Q: The target is fructose-bisphosphate aldolase from leotiomyceta: MSYNVYLIMSTGMPRDHHALFVETNPATGSGHIYQVTGNIQNGMVFEDKPGEPPDQQPTFHGKTLLGSVRGDYEKAFKDVCLGTEPPKKQFDGPRRLYPTDPIRRCQEWTAEAIRALSSAGILL

The starting nanobody, numbered sequentially, is: EVQLVESGGGVVQPGGSLRLSCAASGFTEDALFMYWYRQAAGIERELIASINLVGHTIYVDSVKGRFTISRDNSENTMYLQMNSLRAEDTGLYYCARLYVTPRGSYTIDFYWGQGTLVTVSS

Co-folded model of the target and the binder:
Amino acid sequence: MSYNVYLIMSTGMPRDHHALFVETNPATGSGHIYQVTGNIQNGMVFEDKPGEPPDQQPTFHGKTLLGSVRGDYEKAFKDVCLGTEPPKKQFDGPRRLYPTDPIRRCQEWTAEAIRALSSAGILL
Amino acid sequence: EVQLVESGGGVVQPGGSLRLSCAASGFTEDALFMYWYRQAAGIERELIASINLVGHTIYVDSVKGRFTISRDNSENTMYLQMNSLRAEDTGLYYCARLYVTPRGSYTIDFYWGQGTLVTVSS
Repeated sequence: MSYNVYLIMSTGMPRDHHALFVETNPATGSGHIYQVTGNIQNGMVFEDKPGEPPDQQPTFHGKTLLGSVRGDYEKAFKDVCLGTEPPKKQFDGPRRLYPTDPIRRCQEWTAEAIRALSSAGILL
Repeated sequence: EVQLVESGGGVVQPGGSLRLSCAASGFTEDALFMYWYRQAAGIERELIASINLVGHTIYVDSVKGRFTISRDNSENTMYLQMNSLRAEDTGLYYCARLYVTPRGSYTIDFYWGQGTLVTVSS
């Protein structure tokens, strides 16, 4: 048994928000979301939750199939996501706190998570 | 400098076969995932098959059992063997690759070919 894993793109500022979606119920299109939420003024946090079909959400911009996971994926998938540190507070008002570092937002976290999941043999 | 080039499209009768190729050049890392998409007239581009770095494959239901995706790492080439072709398989076929590369931080990069036309008609 396997589930498809999608990159979900939705409305965000200044760029689209990215999330990972594991489609655990292909008949309805529902499944489980893995993402970071918040902003880089306050720092972001990891969130995983059940999700309705992404293409039925008003902020939806698109979904792209990445690969698949085995049916027993859940603990290993979440552990890798938890091991990928969420973007920290990087601004204090208009001031950058780490001016020599590249800015990290949800898209960067999501890319890091995808690479880690693939390297661990979880995302196939 | 980076390039994906599809080839192998053409005109074929229903029930016939075609083999598409996608050659990659200019890339310095391996793709995490490689894909075939198709686009029929007036319809959005749809994924039909994927293959990952270790050879694991995924197919949409409409092509399962008829199409086979494969890769030749030594030639940096991906293939799509299409058998038992039907009129509804007519369209532009695109290859795509997903890379996740560190450049200060990781980025997700999709690359697309220009497409190769497959026409299934009697």

A: Every structure and binding outcome here comes from computation, not experiment.

Q: Is the Y35A mutant predicted to strengthen or weaken binding to the target?

A: Predicted to weaken it greatly. Y35, in the binder's CDR1, hydrogen-bonds to the backbone of target L66. Alanine has neither the hydroxyl nor the reach for that bond, which may be why the mutant has no reliable modelled pose.

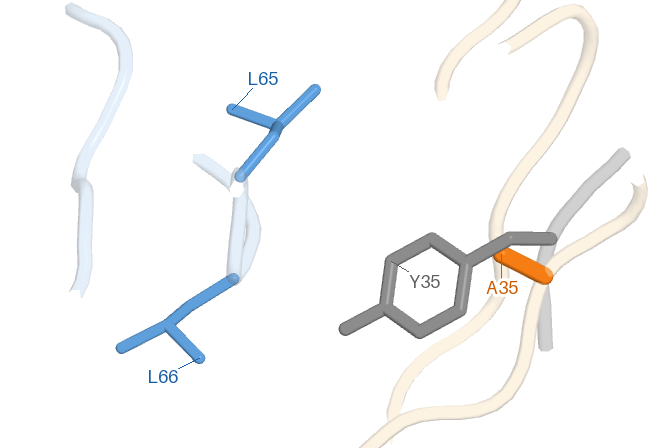
Y35A is shown beside target L65 and L66, with the old side chain gray, the new one orange and target residues blue. Throughout, dashed lines are the polar contacts of just the one model drawn; the text goes by what most predictions agree on, which may be fewer bonds.

Q: Is N52L something I'd regret ordering, binding-wise?

A: Probably; predicted binding gets far worse. N52 in CDR2 rests against target L124. Leucine might seem a natural partner for another leucine, yet the mutant cannot be placed with confidence. Asparagine's compact, polar side chain may suit this spot better.

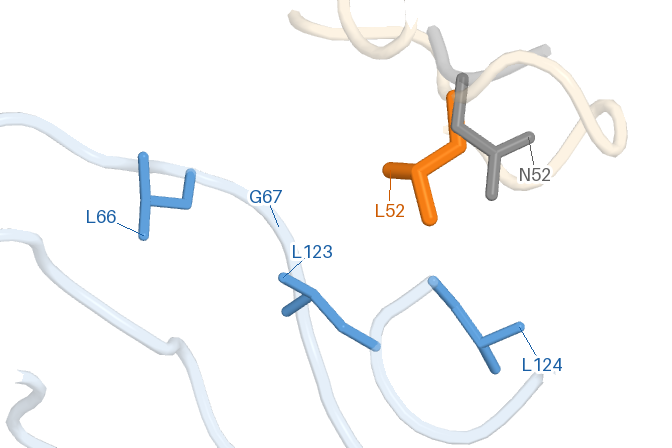
N52L is overlaid on the earlier pose, near target L66, G67, L123 and L124.

Q: Does F110T leave the binder's affinity intact?

A: No, predicted affinity drops sharply. The ring of F110 in CDR3 lies against target T64. Threonine offers much less nonpolar surface and probably cannot replace it, though the mutant's pose is too uncertain to tell.

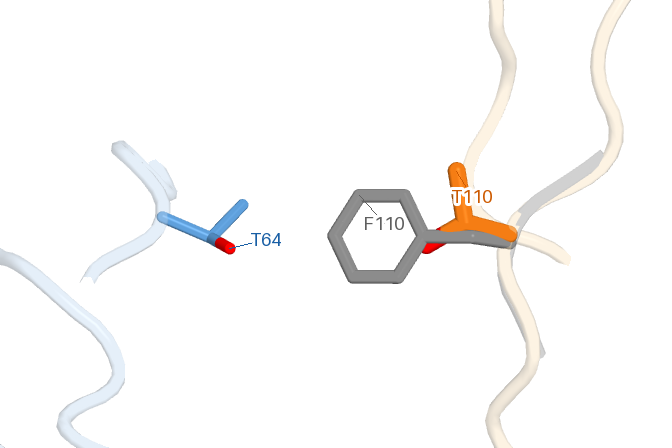
F110T is overlaid on the earlier pose beside target T64.

Q: Is V100Q expected to strengthen or weaken binding?

A: To weaken it greatly. V100 in CDR3 sits against A111 and R115 on a target helix, and its backbone hydrogen-bonds to that arginine. No convincing complex emerges with glutamine, which is plausibly too long and polar for such a close fit.

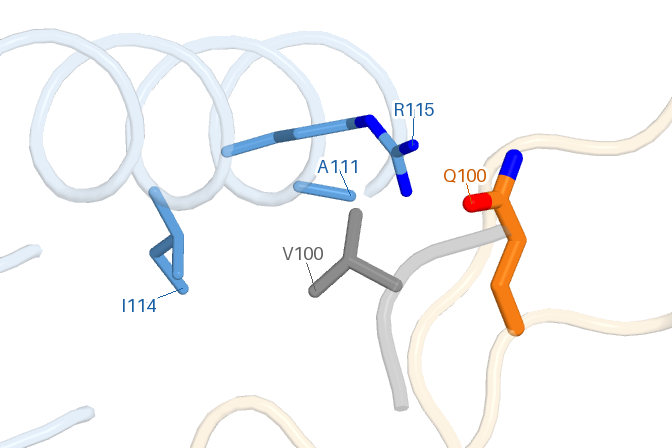
V100Q is overlaid on the earlier pose, near target A111, I114 and R115.

Q: Would I regret ordering I58K?

A: Probably; computed binding gets worse. I58 in CDR2 only grazes target S68, and the lysine mutant has no dependable pose. So faint a contact does not explain the loss.

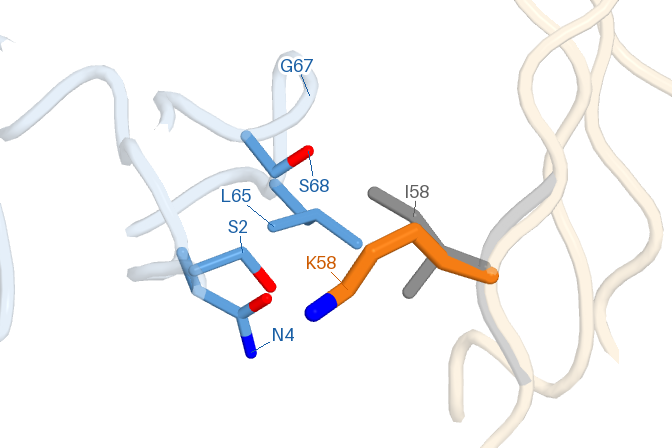
I58K is overlaid on the earlier pose, near target S2, N4, L65, G67 and S68.

Q: Does E29D leave affinity intact?

A: No, predicted affinity drops. E29 in CDR1 forms a salt bridge with target R115. Aspartate keeps the charge but is one carbon shorter, so it may struggle to reach the arginine. The mutant's placement is uncertain.

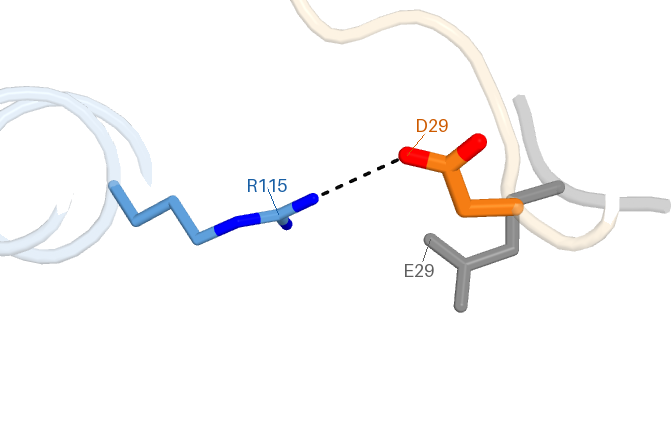
E29D is shown with target R115.

Q: Is S105Y predicted to strengthen or weaken binding?

A: Predicted to strengthen it. S105 in CDR3 merely brushes target P102 and E108. Tyrosine lies against both, as well as target I103 and R104, and the neighbouring binder residue Y106 gains a hydrogen bond to target R115. The ring seems to cover a target loop that serine hardly reaches. This mutant becomes the running best.

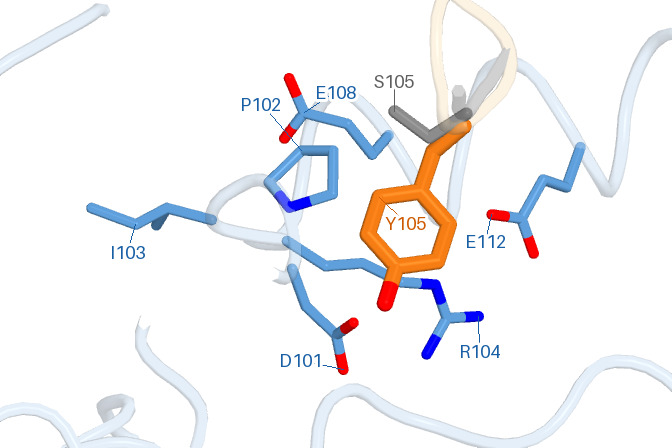
S105Y is shown with target D101, P102, I103, R104, E108 and E112.

Q: With S105Y in place, is F110Y an order I'd regret?

A: Probably; predicted binding gets far worse. Tyrosine keeps the ring that meets target T64 and adds only a hydroxyl, yet no trustworthy pose results. The site may lack room or a partner for that polar group.

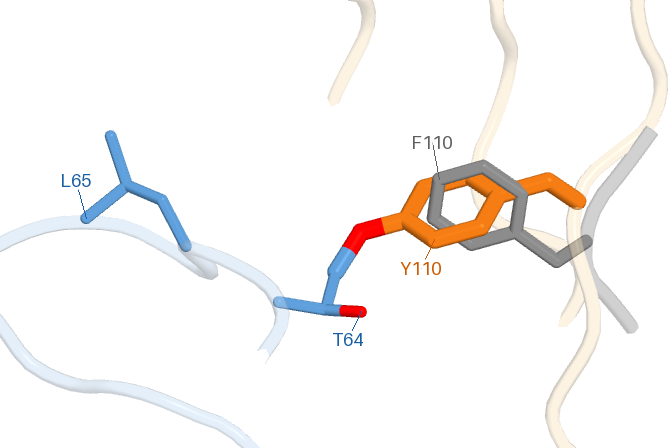
F110Y is shown with target T64 and L65.

Q: Does H56N preserve affinity?

A: No, computed affinity drops. H56 in CDR2 leans on target L124, and asparagine does too. Elsewhere, however, binder F33 loses its contact with that leucine, and binder Y106 loses its hydrogen bond to target R115. The histidine ring may help seat the wider interface.

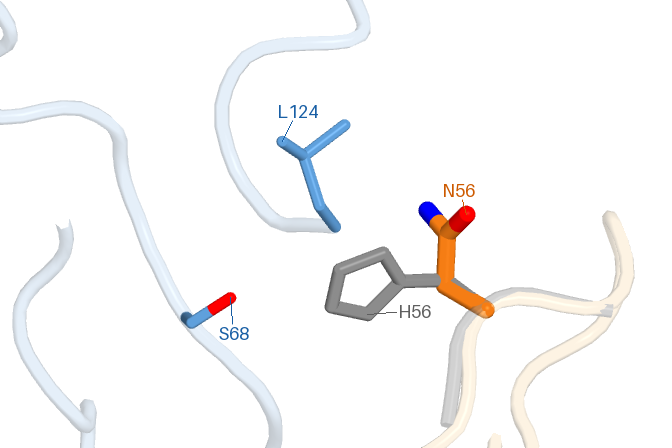
H56N is shown with target S68 and L124.

Q: Should Y105D strengthen or weaken binding?

A: It is predicted to weaken it. The edit removes the ring lying across target P102, I103, R104 and E108, and leaves the pose in doubt. Like serine, aspartate is probably too small to cover that patch, and target E108 may also repel it.

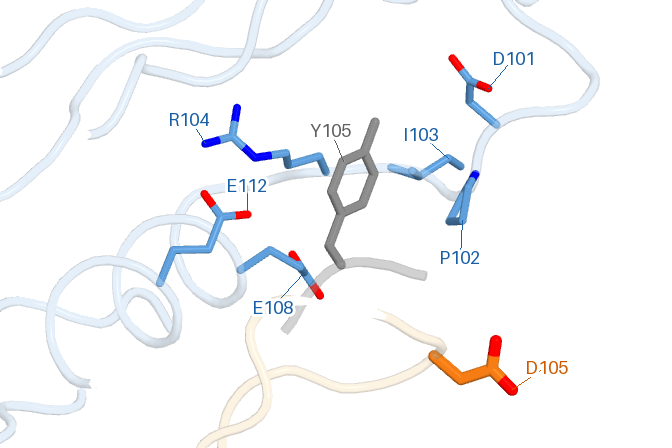
Y105D is overlaid on the earlier pose, near target D101 to R104, E108 and E112.

Q: Is Y35S something I'd regret ordering?

A: Probably; modelled binding gets much worse. In the running best, binder Y35 rests on target L65 and hydrogen-bonds to its backbone. Serine retains a hydroxyl but, like alanine, gives no reliable pose. The ring likely both supplies contact and carries the hydroxyl out to the target strand.

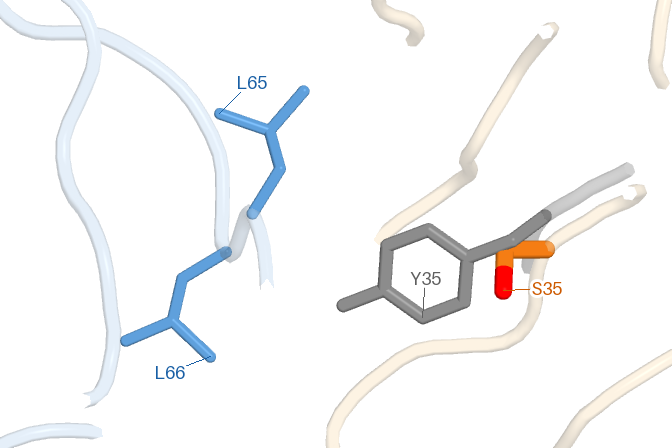
Y35S is shown with target L65 and L66.

Q: Does Y106Q leave affinity intact?

A: No, predicted affinity falls steeply. Y106 in CDR3 lies along target A111, E112 and R115, hydrogen-bonding to the arginine. Glutamine can form hydrogen bonds too, but the mutant has no settled pose, suggesting that the broad aromatic face matters on this helix.

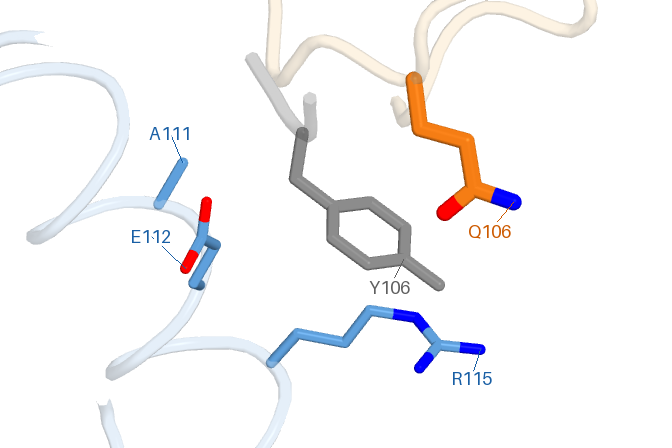
Y106Q is overlaid on the earlier pose, near target A111, E112 and R115.

Q: Is H56T predicted to strengthen or weaken binding?

A: Predicted to weaken it. Threonine scarcely reaches target L124, where histidine sat against it. Binder I58 also loses contact with target G67, and binder Y105 with target I103. As with asparagine, a smaller residue here appears to unsettle contacts elsewhere.

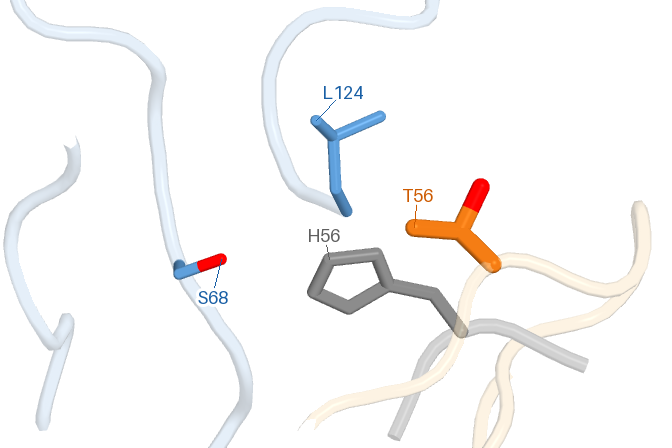
H56T is shown with target S68 and L124.

Q: Would I regret ordering F110T on top of S105Y?

A: Probably; predicted binding again gets far worse. The ring against target T64 is gone, and the complex cannot be modelled with confidence. The extra contacts of binder Y105 apparently cannot compensate.

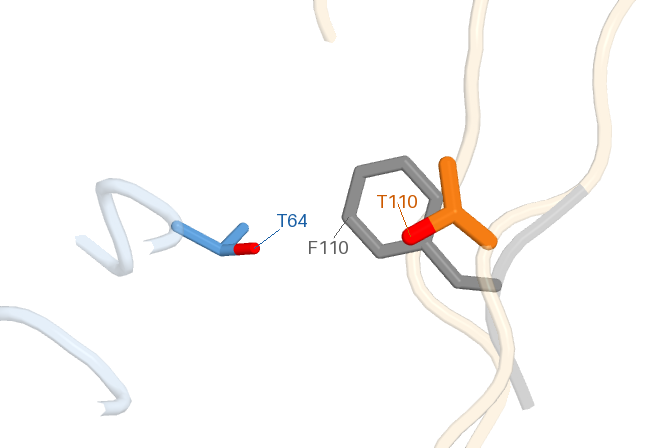
F110T is shown with target T64.

Q: Does affinity hold up with N52R?

A: No, it is predicted to drop sharply. Binder N52, which touched target L124 in the starting design, becomes long and positively charged, and no credible pose emerges. Since leucine also fares badly, added bulk may be the shared problem.

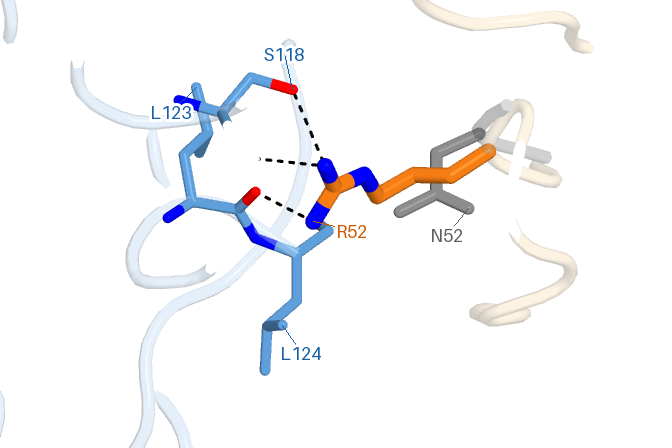
N52R is shown with target S118, L123 and L124.

Q: Is F33I expected to strengthen or weaken binding?

A: To strengthen it greatly. F33 in CDR1 contacts target L66, L123 and L124. Isoleucine keeps only the first of these, and binder I58 loses its contact with target S68. Those losses do not explain the gain, though a smaller, branched hydrophobe may fit more comfortably against the target strand. F33I joins S105Y in the running best.

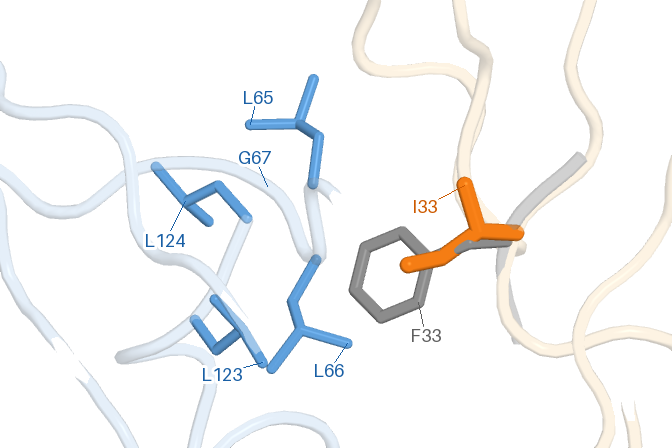
F33I is shown with target L65, L66, G67, L123 and L124.

Q: Is L98F something I'd regret ordering?

A: No, it improves predicted binding. L98 in CDR3 only skims target T64 and L66. Phenylalanine settles against both and reaches target L7 and I114, although binder I108 gives up its own contact with target I114. The larger ring probably fills a mostly hydrophobic space between the target's strands and helix. The running best takes on L98F too.

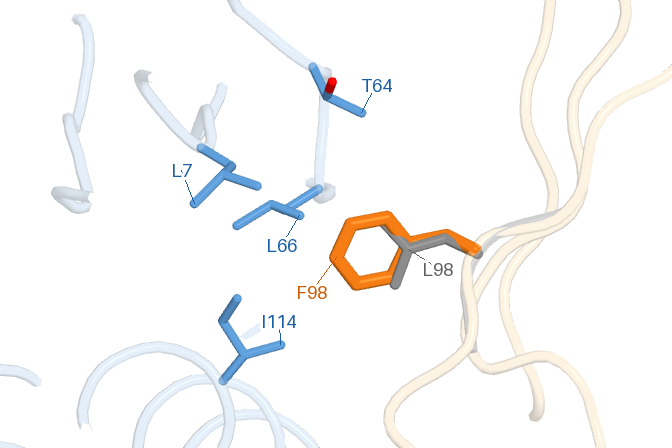
L98F is shown with target L7, T64, L66 and I114.

Q: Does V100Y leave affinity intact?

A: No, computed affinity drops heavily. Valine fits against target A111 and R115, whereas tyrosine leaves the binder without a dependable placement. Together with the glutamine mutant, this suggests there is little room beside the helix.

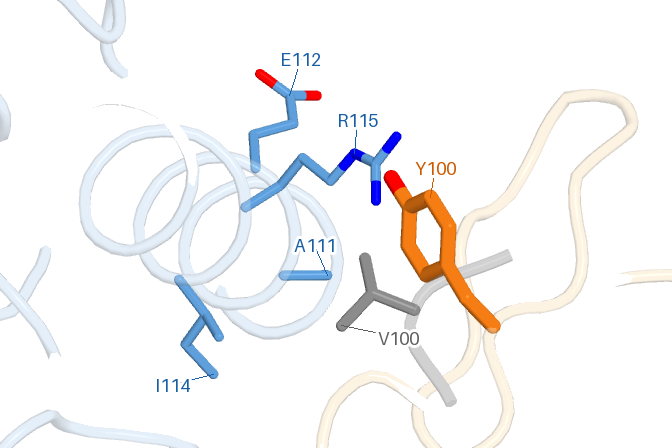
V100Y is overlaid on the earlier pose, near target A111, E112, I114 and R115.

Q: Which design ranks best overall?

A: The one carrying F33I, L98F and S105Y. It has a confidently modelled interface and is predicted to bind far better than the start. Its sequence is: EVQLVESGGGVVQPGGSLRLSCAASGFTEDALIMYWYRQAAGIERELIASINLVGHTIYVDSVKGRFTISRDNSENTMYLQMNSLRAEDTGLYYCARFYVTPRGYYTIDFYWGQGTLVTVSS

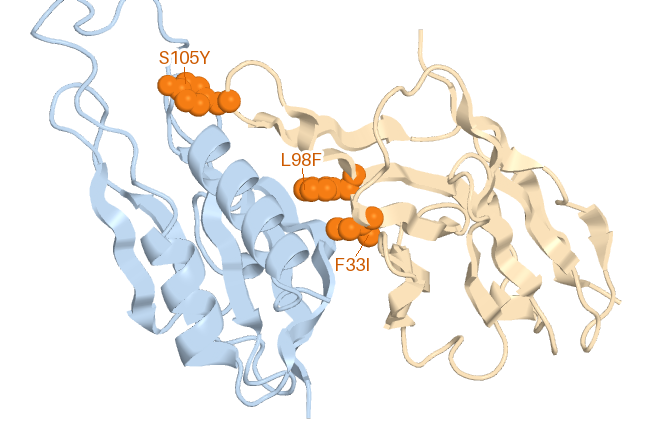
The whole final complex shows the target in pale blue and the binder in pale orange, with side chains that differ from the start as orange spheres.

Q: What does this target want from a binder?

A: The predictions favor hydrophobic and aromatic side chains, each sized to its site. Along the target strand from T64 to G67, they favor the binder's compact I33, Y35 with its hydrogen bond to the backbone, and phenylalanine at 98 and 110, with binder L47 and I58 adding contact. On the target helix around A111 and R115, they favor a small valine at binder position 100 and a broad tyrosine at 106, supported by binder I108. Tyrosine at binder position 105 covers the target loop from P102 to R104, and histidine at 56 meets target L124.

In the binder, the predictions argue against trading the rings at 35, 56, 105, 106 or 110 for smaller side chains, enlarging N52 or V100, adding a hydroxyl to F110, shortening E29 or putting lysine at 58. Size is best judged site by site: phenylalanine is favored over leucine at 98, but isoleucine over phenylalanine at 33.